User: The target is the ribonuclease VapC from Acidobacteriota, and the binder is a nanobody. Residues are numbered sequentially along each chain as shown.
Target: MSGFLIDTNIISEYNRPAGPNQGVESWLAGVEPDAQYISVLTLAELRKGIELLQPGKRRRELTAWYSHDLEEWFSGRVLPVDRRVAESWATLTSRLLRRGRPLPAIDSLIAATAIAHDLAIVTRNVRDYADSGVETVNPWVS
Starting binder: QVQLVETGGGLVQPGGSLRLSCTASGFSSSYSPMTWYRQAPGKQRELVAVISGDGSTTNYTDSVRGRFTISRDNTKNMVYLQMNSLKPEDTAVYYCNVPFQGSWGQGTQVTVSS

The predicted pose of the binder on its target:
């Protein structure tokens, strides 16, 4: 395993007004920053979430964060949906279809990204990836 | 890499006050939330206070609410923790933190004792 693919709910945890869950923070403190990646699709999910907020102070704050600081959190370790990921996606989704266990398109592309780059997915929603064969970590429950 | 330097700790009597400062260097954090944590001997590190990137939203753990105030000056890339009405249970090493950088400074010791 070469590192971790950080899911949207982990990133959103650090923007909560109450601050991040202690277990999440403690787990991430033990992980080298250079081993932490996000998918371009995670950027898309975060941007979509911001677009759905009512206009106001919170939306402006998160827009500024997204535009100026988010990629700095990962020092540009943003993984694209490229040919390598597309090939892994074809292999994964055909296997899942044969088993009658399809994943939603975004989840399957995130799982394919993790497979292509030999990453574990860090997420609260481990069930979303249960049939993918990808290693998952839920830092809320260690 | 990001470096975090905490200052302002010391020895104070119960009821006293201290102001902690945090400087983050190595990347821009002006739009990022920042957090103060503390760790007493033999205990897990705990969240004390969090401040939004523009400084407009703050939150505190219950044990310090009303006594501690987090603030920031983004022109100086500084975050502060004003600690009033200090109690012996506030004794700990205090750390500031920026998300996802994995970097912890040395912290600053706060000791509240008669």
């Amino acid at each position: 395993m070469s590192g971790f693919l950080i899911d949207t709910n982990i990133i959103s945890e650090y923007n909560r007004p109450a601050g991040p869950n202690q277990g999440v923070e403690s787990w991430l403190a033990g992980v080298e920053p250079d081993a932490q990646y996000i998918s371009v699709l995670t950027l898309a999910e975060l941007r979509k979430g911001i677009e759905l907020l009512q206009p106001g102070k919170r939306r402006r704050e998160l827009t500024a964060w997204y535009s100026h600081d988010l990629e700095e959190w990962f020092s540009g370790r943003v993984l694209p949906v490229d040919r390598r990921v597309a090939e892994s996606w074809a292999t994964l989704t055909s296997r899942l279809l044969r088993r009658g266990r399809p994943l939603p398109a975004i989840d399957s592309l995130i799982a394919a990204t993790a497979i292509a780059h030999d990453l574990a997915i860090v997420t609260r929603n481990v069930r979303d990836y249960a049939d993918s064969g990808v290693e998952t970590v839920n830092p809320w429950v260690s | 890499q990001v470096q975090l330097v905490e200052t302002g700790g010391g020895l104070v009597q119960p009821g006293g006050s201290l102001r902690l400062s945090c400087t983050a260097s190595g990347f821009s954090s002006s739009y990022s939330p920042m957090t103060w944590y503390r760790q007493a001997p033999g205990k897990q590190r705990e969240l004390v206070a969090v401040i939004s990137g523009d400084g407009s939203t703050t939150n505190y753990t219950d044990s310090v609410r009303g006594r501690f105030t987090i603030s920031r000056d983004n022109t100086k890339n500084m975050v502060y923790l004003q600690m009033n009405s200090l109690k012996p249970e506030d004794t700990a090493v205090y750390y500031c933190n920026v998300p996802f950088q994995g970097s912890w400074g040395q912290g600053t010791q706060v000791t509240v004792s008669s």
Structures and binding effects alike are computed here; none has been measured. Take Tyr31Arg in CDR1 first. How does this mutant bind the target compared with the starting design?

Expert: In the starting design, binder Tyr31 lies against target Ala64, Trp65, His68 and Asp69, and its backbone hydrogen-bonds to Asp69. The mutant is predicted to bind far more weakly. The modelled binder settles in a different pose, with Arg31 against target Ala18 instead. Losing an aromatic ring that suited this patch is a likely reason. The starting design remains the current lead.

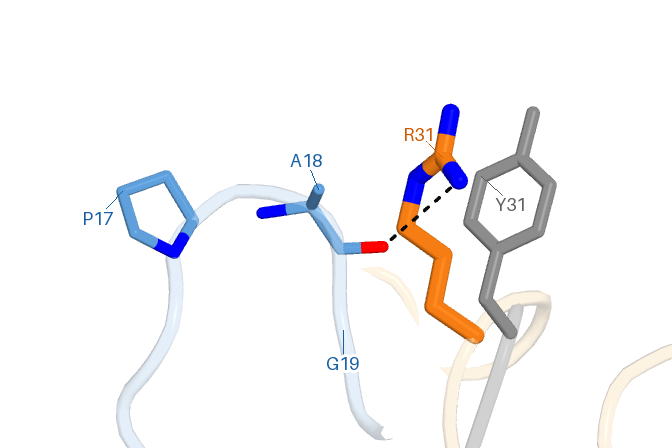
Tyr31Arg near target Pro17, Ala18 and Gly19, with the old side chain in gray, the new one in orange and the target's residues in blue. Throughout, dashed lines are the polar contacts of just the one model drawn; the text follows the consensus of the predictions, so the two can differ.

User: Next is Gln101Gly in CDR3. Where does that mutant stand relative to the current lead in binding the target?

Expert: Gln101 makes only slight contact with target Pro33, Glu72 and Trp73. The mutant is predicted to stand far behind the lead. Gly101 still grazes Pro33 and Trp73, but changes appear elsewhere: binder Arg45 loses its salt bridge with target Glu25, Ser52 its hydrogen bond to Glu61, and Trp104 its packing on Glu25. Binder Asp54 gains a salt bridge with target Lys57, Pro33 reaches Tyr14, and Thr57 reaches Pro17. The damage looks indirect, and the contacts don't show how the glycine causes it. The lead is unchanged.

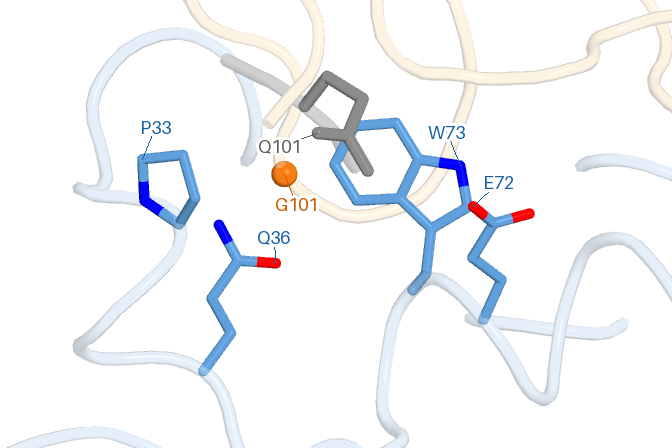
Gln101Gly beside target Pro33, Gln36, Glu72 and Trp73.

User: Now three mutations together: Pro33Met in CDR1, Val50Tyr in CDR2 and Asn97Arg in CDR3. Is this mutant an improvement or a regression?

Expert: Binder Pro33 rests on target Trp73, Val50 on Ala18 and Gly19, while Asn97 has no steady contact. The prediction is a large regression. In a changed pose, Met33 meets Glu25 and Ala29, Tyr50 meets Ala29, and Arg97 lies against Trp73. Two of the new side chains are much bulkier than the old ones, which may disfavor the original fit, but the three effects can't be separated. The starting design still leads.

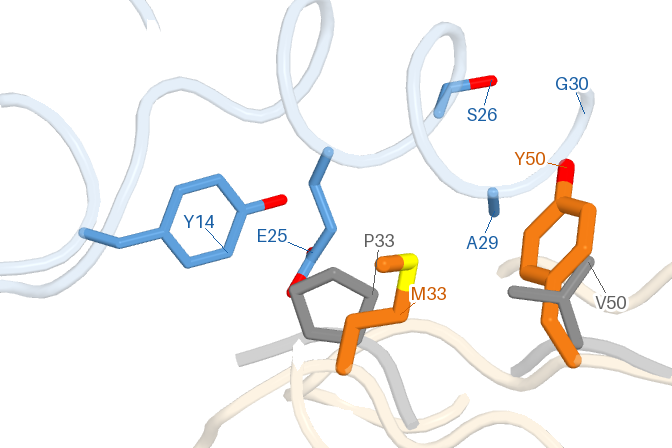
Pro33Met and Val50Tyr near target Tyr14, Glu25, Ser26, Ala29 and Gly30.

User: What about Pro33Phe alone? How would it change the binder's engagement with the target?

Expert: The residue being replaced is the same CDR1 proline that sits on target Trp73. The mutation is predicted to weaken engagement greatly. Phe33 ends up against Tyr14, Gly19 and Pro20 in a different pose. A large ring probably can't take the compact proline's place beside Trp73. The lead stays as it was.

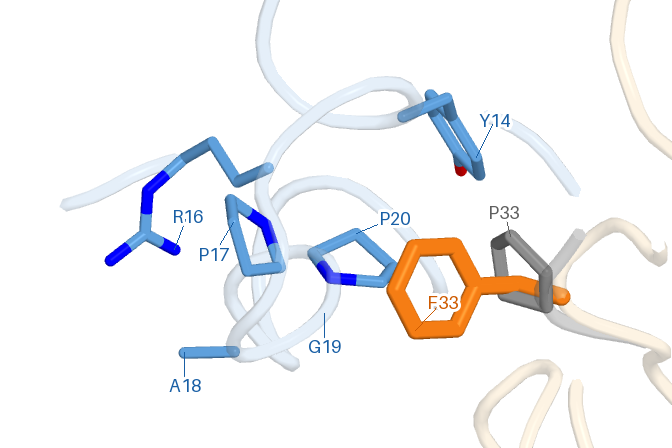
Pro33Phe near target Tyr14, Arg16, Pro17, Ala18, Gly19 and Pro20.

User: Consider Ser30Glu and Tyr31Leu in CDR1 with Ser52Asn in CDR2. In which direction do they shift affinity?

Expert: Ser30 lightly touches target Asp69, Tyr31 covers Ala64, Trp65, His68 and Asp69, and Ser52 hydrogen-bonds to Glu61. Predicted affinity moves sharply downward. The model places this mutant without confidence, so its new contacts can't be read. Glu30 would bring a negative charge towards Asp69, and Leu31 lacks the aromatic ring; either could contribute, but neither is isolated. The starting design is kept.

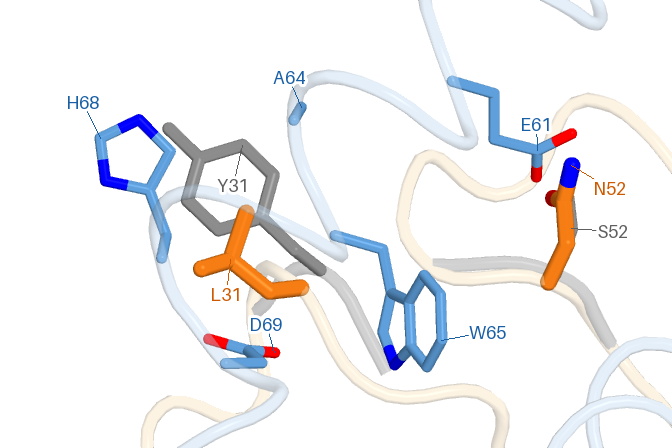
Tyr31Leu and Ser52Asn near target Glu61, Ala64, Trp65, His68 and Asp69.

User: Try Thr35Lys, at the end of CDR1. How does the mutant bind compared with the current lead?

Expert: Thr35 has no steady contact with the target. Even so, the mutant is predicted to bind far more weakly, and its pose is too uncertain to interpret. The contacts offer no explanation; they show only that a residue without a direct role can still matter to the prediction. The lead doesn't change.

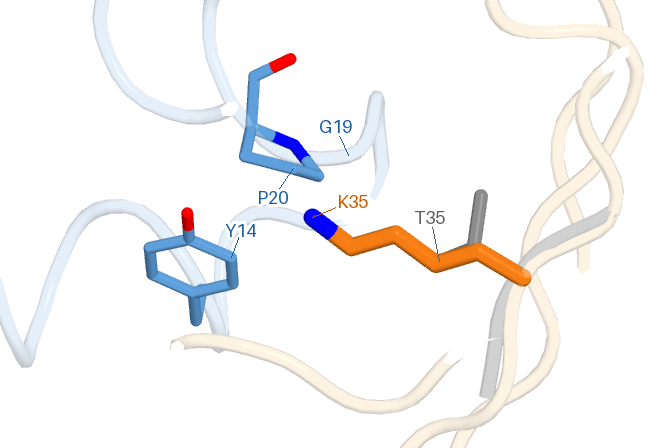
Thr35Lys, with target Tyr14, Gly19 and Pro20.

User: Asp54Leu, in CDR2. Where does this mutant stand against the current lead?

Expert: Asp54 sits close to target Glu61, placing two negative charges near each other. The mutant is predicted to come out ahead. Leu54 packs on Glu61 and its backbone hydrogen-bonds to it. The backbones of Gly55 and Ser56 now do the same, and Ser56 adds a side-chain hydrogen bond. Trp104 gives up its packing on Glu25. Removing the like charge is the probable benefit. Asp54Leu is carried forward, so the current lead is now the starting design with Leu54.

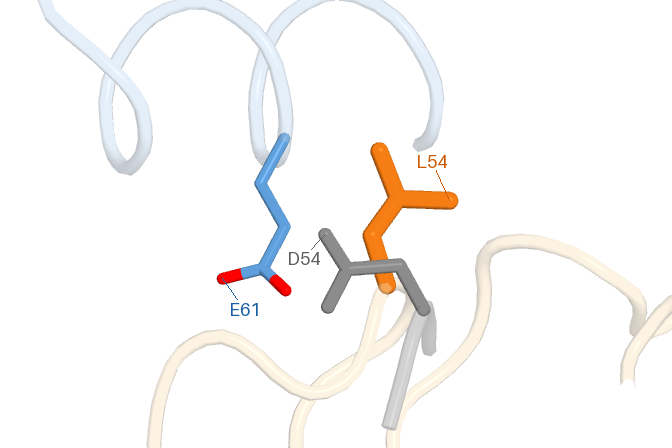
Asp54Leu beside target Glu61.

User: On that lead, combine Ser32Phe in CDR1, Gly53Asp in CDR2 and Pro99Leu in CDR3. Improvement or regression?

Expert: Ser32 hydrogen-bonds to target Asp69 through both backbone and side chain, and also bonds to and packs on Trp73. Gly53 just brushes Glu61, and Pro99 lies on Tyr14 and Trp73. This is a large predicted regression, with no trustworthy placement for the new side chains. Asp53 would put a negative charge back near Glu61, a plausible handicap, though the trio can't be untangled. The Leu54 design still leads.

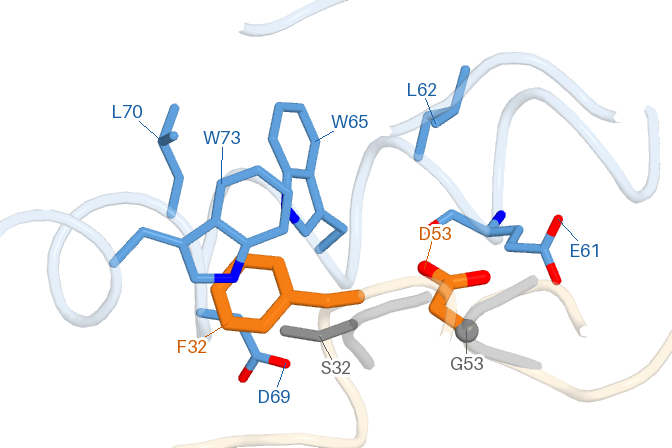
Ser32Phe and Gly53Asp near target Glu61, Leu62, Trp65, Asp69, Leu70 and Trp73.

User: Phe100Val, in CDR3. How would that change engagement?

Expert: Phe100 is buried among target Ile6, Ile10, Ile11, Tyr14, Leu28, Trp73 and Phe74. The mutation is predicted to weaken engagement severely, and the modelled pose isn't reliable enough to give new contacts. Valine is hydrophobic too, but smaller and not aromatic, so it probably fills this pocket poorly. The lead keeps Phe100.

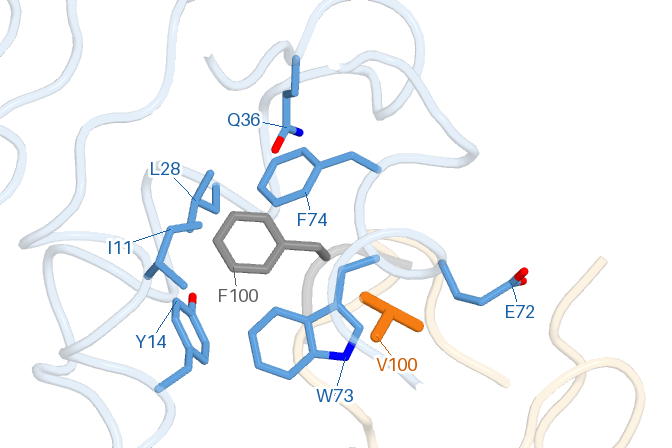
Phe100Val with target Ile11, Tyr14, Leu28, Gln36, Glu72, Trp73 and Phe74.

User: Tyr31Arg again, now with Ser32Thr in CDR1 and Gly102Ile in CDR3. Which way does affinity go?

Expert: Tyr31 and Ser32 hold their contacts around target Ala64, Trp65, His68, Asp69 and Trp73, while Gly102 only skims Pro33. The predicted shift is strongly downward. The pose changes: Arg31 hardly meets Ala29, Thr32 packs on Tyr14 and hydrogen-bonds to Glu25, and Ile102 packs on Asn15, Leu62 and Trp65, with a backbone hydrogen bond to Asn15. Tyr31Arg also did badly alone, so it may contribute here; the other two remain unresolved. The Leu54 design is retained.

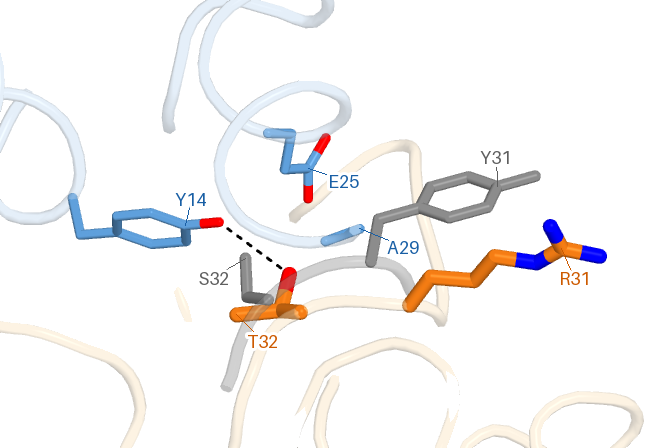
Ser32Thr and Tyr31Arg near target Tyr14, Glu25 and Ala29.

User: Then a larger aromatic at the pocket: Phe100Trp. How does this mutant bind compared with the lead?

Expert: Phe100 still has its full set of hydrophobic neighbors in the lead. The mutant is predicted to bind more weakly, a plain loss rather than a severe one. Trp100 keeps target Ile11, Leu28, Trp73 and Phe74 but loses Ile6, Ile10 and Tyr14. Binder Ser32 and Pro33 also lose contacts with Trp73, while Gly53 gains a backbone hydrogen bond to Glu61 and Trp104 packs on Glu25. Tryptophan is probably too large to settle as phenylalanine does. The lead is unchanged.

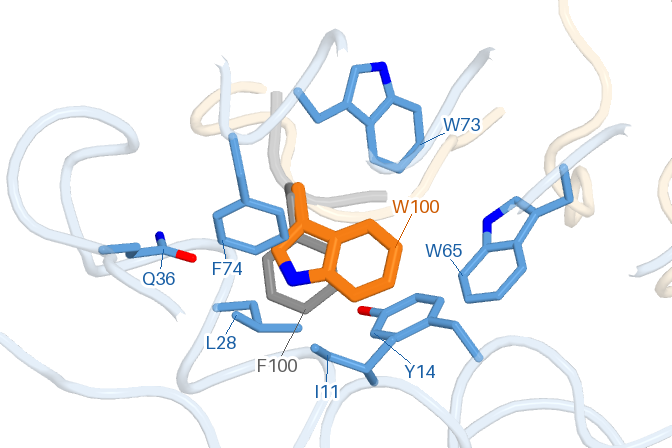
Phe100Trp with target Ile11, Tyr14, Leu28, Gln36, Trp65, Trp73 and Phe74.

User: Three CDR1 mutations now: Phe27Lys, Ser28Ala and Ser30Gln. Where does the mutant stand?

Expert: The old residues do little: Phe27 brushes target Glu72, while Ser28 and Ser30 brush Asp69. The mutant is predicted to stand ahead of the lead. Ala28 packs on Glu72 and its backbone hydrogen-bonds to Trp73; Gln30 gains a backbone hydrogen bond to Asp69. Lys27 lightly touches His68, Asp69 and Glu72, where its positive charge may suit the acids. Phe100 loses Ile10. The gain belongs to the set, as no single mutation is isolated. All three join Leu54 in the current lead.

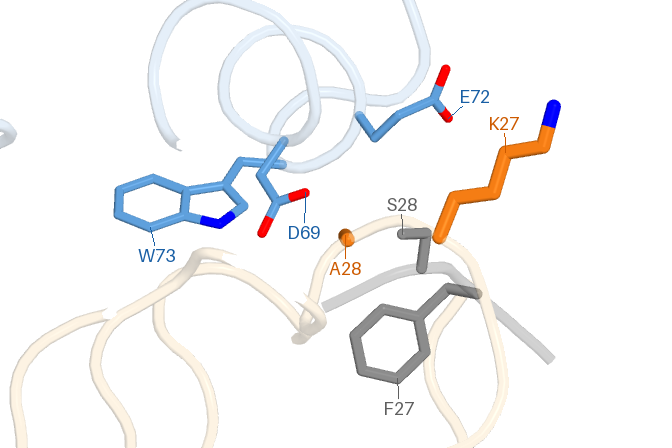
Ser28Ala and Phe27Lys near target Asp69, Glu72 and Trp73.

User: On this lead, take Tyr31Phe in CDR1, Gly55Ala in CDR2 and Phe100Val in CDR3. Improvement or regression?

Expert: Tyr31 covers target Ala64, Trp65, His68 and Asp69, the backbone of Gly55 hydrogen-bonds to Glu61, and Phe100 fills its pocket. A large regression is predicted, and the model can't settle on a pose. Phe100Val was also predicted to be very harmful alone on the earlier lead, so it may well contribute. What Tyr31Phe or Gly55Ala does separately stays unknown. The lead holds.

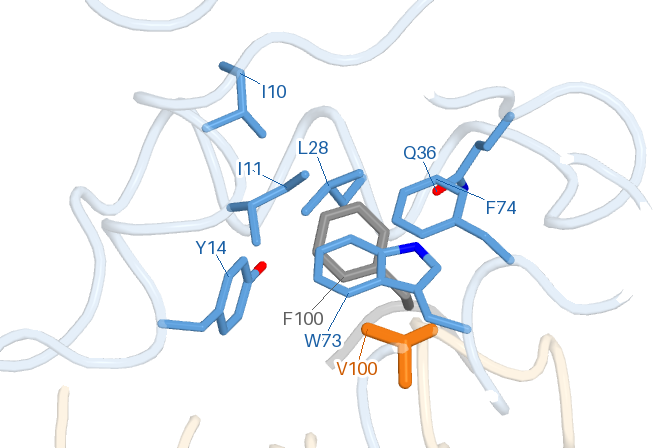
Phe100Val with target Ile10, Ile11, Tyr14, Leu28, Gln36, Trp73 and Phe74.

User: How would Ala28Thr and Ser32Gly in CDR1, plus Leu54Asp in CDR2, change engagement?

Expert: Ala28 packs on target Glu72 and bonds through its backbone to Trp73; Ser32 bonds to Asp69 and Trp73; Leu54 packs on Glu61 and bonds to it through its backbone. Together the mutations are predicted to weaken engagement drastically, with no dependable new contacts. Leu54Asp restores the like charge near Glu61, a likely part of the loss, though not a proven share. The same lead continues.

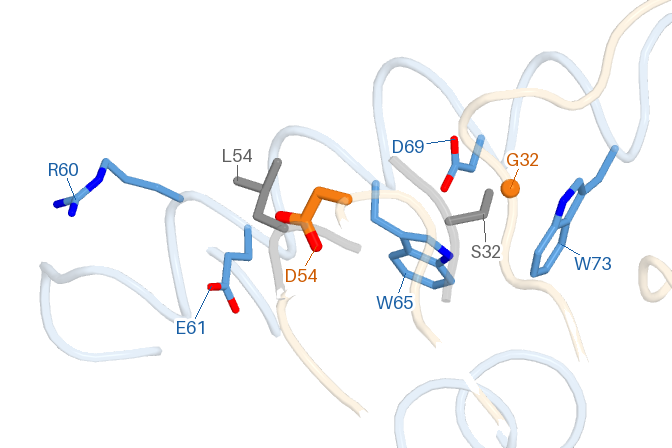
Ser32Gly and Leu54Asp near target Arg60, Glu61, Trp65, Asp69 and Trp73.

User: Ser32Tyr by itself, then. In which direction does it shift affinity?

Expert: Ser32 is the small CDR1 residue that bonds to target Asp69 and Trp73 and packs on the latter. Predicted affinity drops steeply, and the mutant's pose is left uncertain. Tyrosine keeps a hydroxyl but adds a bulky ring, so crowding is the likelier problem. Ser32 stays in the lead.

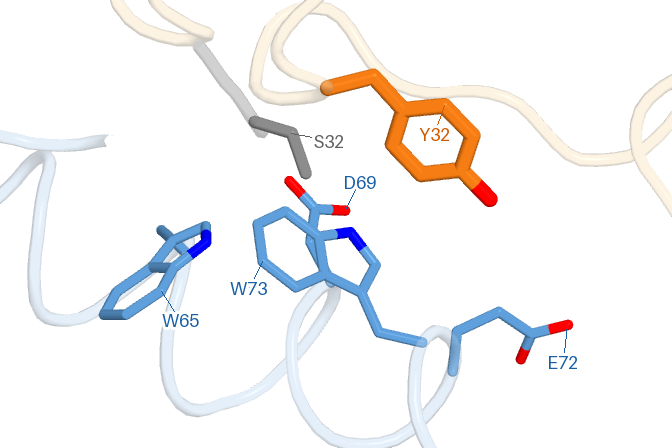
Ser32Tyr near target Trp65, Asp69, Glu72 and Trp73.

User: Ser56Leu in CDR2, with Pro99Ser and Phe100Ala in CDR3. How does this mutant bind compared with the lead?

Expert: Ser56 hydrogen-bonds to target Glu61 through backbone and side chain, Pro99 lies on Tyr14 and Trp73, and Phe100 occupies the hydrophobic pocket. The mutant is predicted to bind far more weakly, and no new contacts can be assigned with confidence. Alanine would leave much of the pocket empty, a probable contributor, but the three changes aren't separated. The lead is kept.

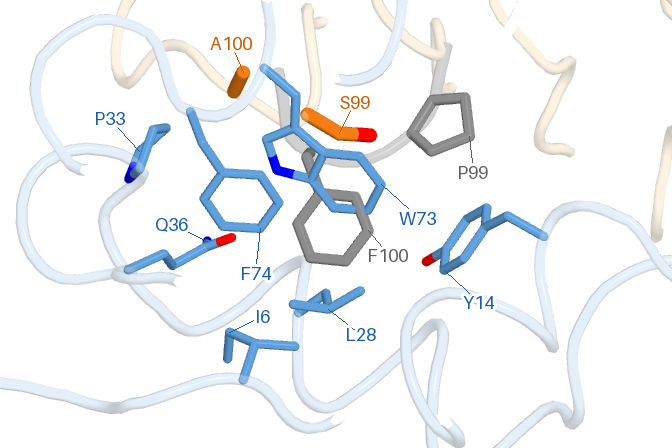
Phe100Ala and Pro99Ser with target Ile6, Tyr14, Leu28, Pro33, Gln36, Trp73 and Phe74.

User: And Ser52Glu and Asn59Gln in CDR2 with Phe100Ile in CDR3? Where does that mutant stand?

Expert: Ser52 hydrogen-bonds to target Glu61, Asn59 packs on Ala18, and Phe100 sits in its pocket. The mutant is predicted to fall far behind, again without a clear pose. Glu52 would set a negative charge near Glu61, which is probably unfavorable; how much each mutation costs can't be told. No change to the lead.

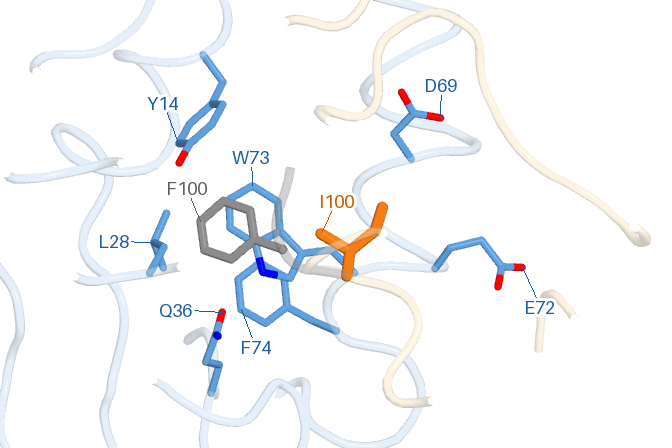
Phe100Ile with target Tyr14, Leu28, Gln36, Asp69, Glu72, Trp73 and Phe74.

User: Ala28Val, in CDR1. Improvement or regression?

Expert: Ala28 packs on target Glu72, with a backbone hydrogen bond to Trp73. The prediction is a large regression. Val28 has no steady contact, and the pose shifts. The backbone bonds of Gln30 and Tyr31 to Asp69 disappear, as does Tyr31's packing on His68. Ser29 bonds to Asp69, Pro33 packs on Tyr14, and Tyr37 bonds to the backbone of Glu25, evidently without compensating. Valine's extra bulk may not fit where alanine does. The lead keeps Ala28.

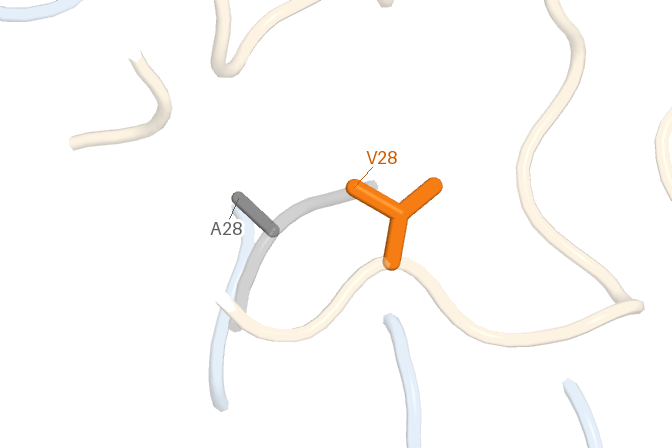
Ala28Val, with no target residue close enough to be drawn.

User: Which design is the overall best, and what is its sequence?

Expert: It is the design carrying Phe27Lys, Ser28Ala, Ser30Gln and Asp54Leu, predicted to bind far better than the starting one.
Final binder: QVQLVETGGGLVQPGGSLRLSCTASGKASQYSPMTWYRQAPGKQRELVAVISGLGSTTNYTDSVRGRFTISRDNTKNMVYLQMNSLKPEDTAVYYCNVPFQGSWGQGTQVTVSS

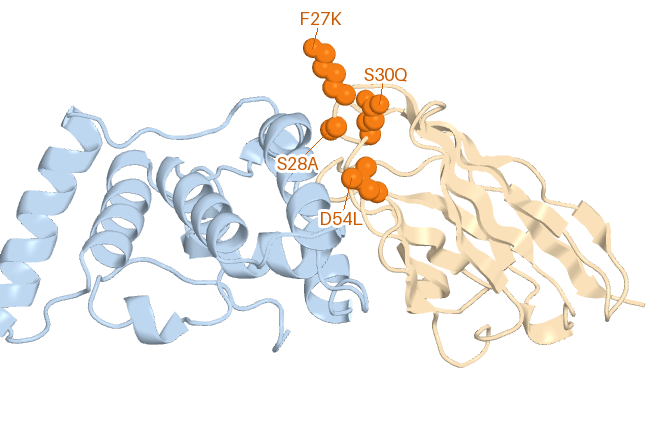
The whole final complex, with the target in pale blue, the binder in pale orange and the side chains that differ from the start as orange spheres.

User: What does this target want from a binder?

Expert: The predictions favor a phenylalanine at binder position 100, filling the pocket formed by target Ile6, Ile11, Tyr14, Leu28, Trp73 and Phe74. Valine and tryptophan each lose ground there alone; alanine and isoleucine appear only in losing combinations.

In CDR1, they favor an aromatic Tyr31 over arginine against Ala64, Trp65, His68 and Asp69, a small Ser32 over tyrosine beside Asp69 and Trp73, and a compact Pro33 over phenylalanine on Trp73. Position 28 favors alanine over valine. Lys27, Ala28 and Gln30 help as a set, so their separate merits remain open.

In CDR2, the advice is to keep negative charge away from target Glu61. Leucine at 54 is favored over aspartate, while Ser52, Gly55 and Ser56 supply hydrogen bonds that look worth keeping, though they were changed only in combinations. Arg45's salt bridge with Glu25 also looks useful, but no mutation tests it directly.

Finally, the predictions advise caution at quiet positions: Thr35Lys and Gln101Gly both cost heavily despite little or no direct contact by the original residues.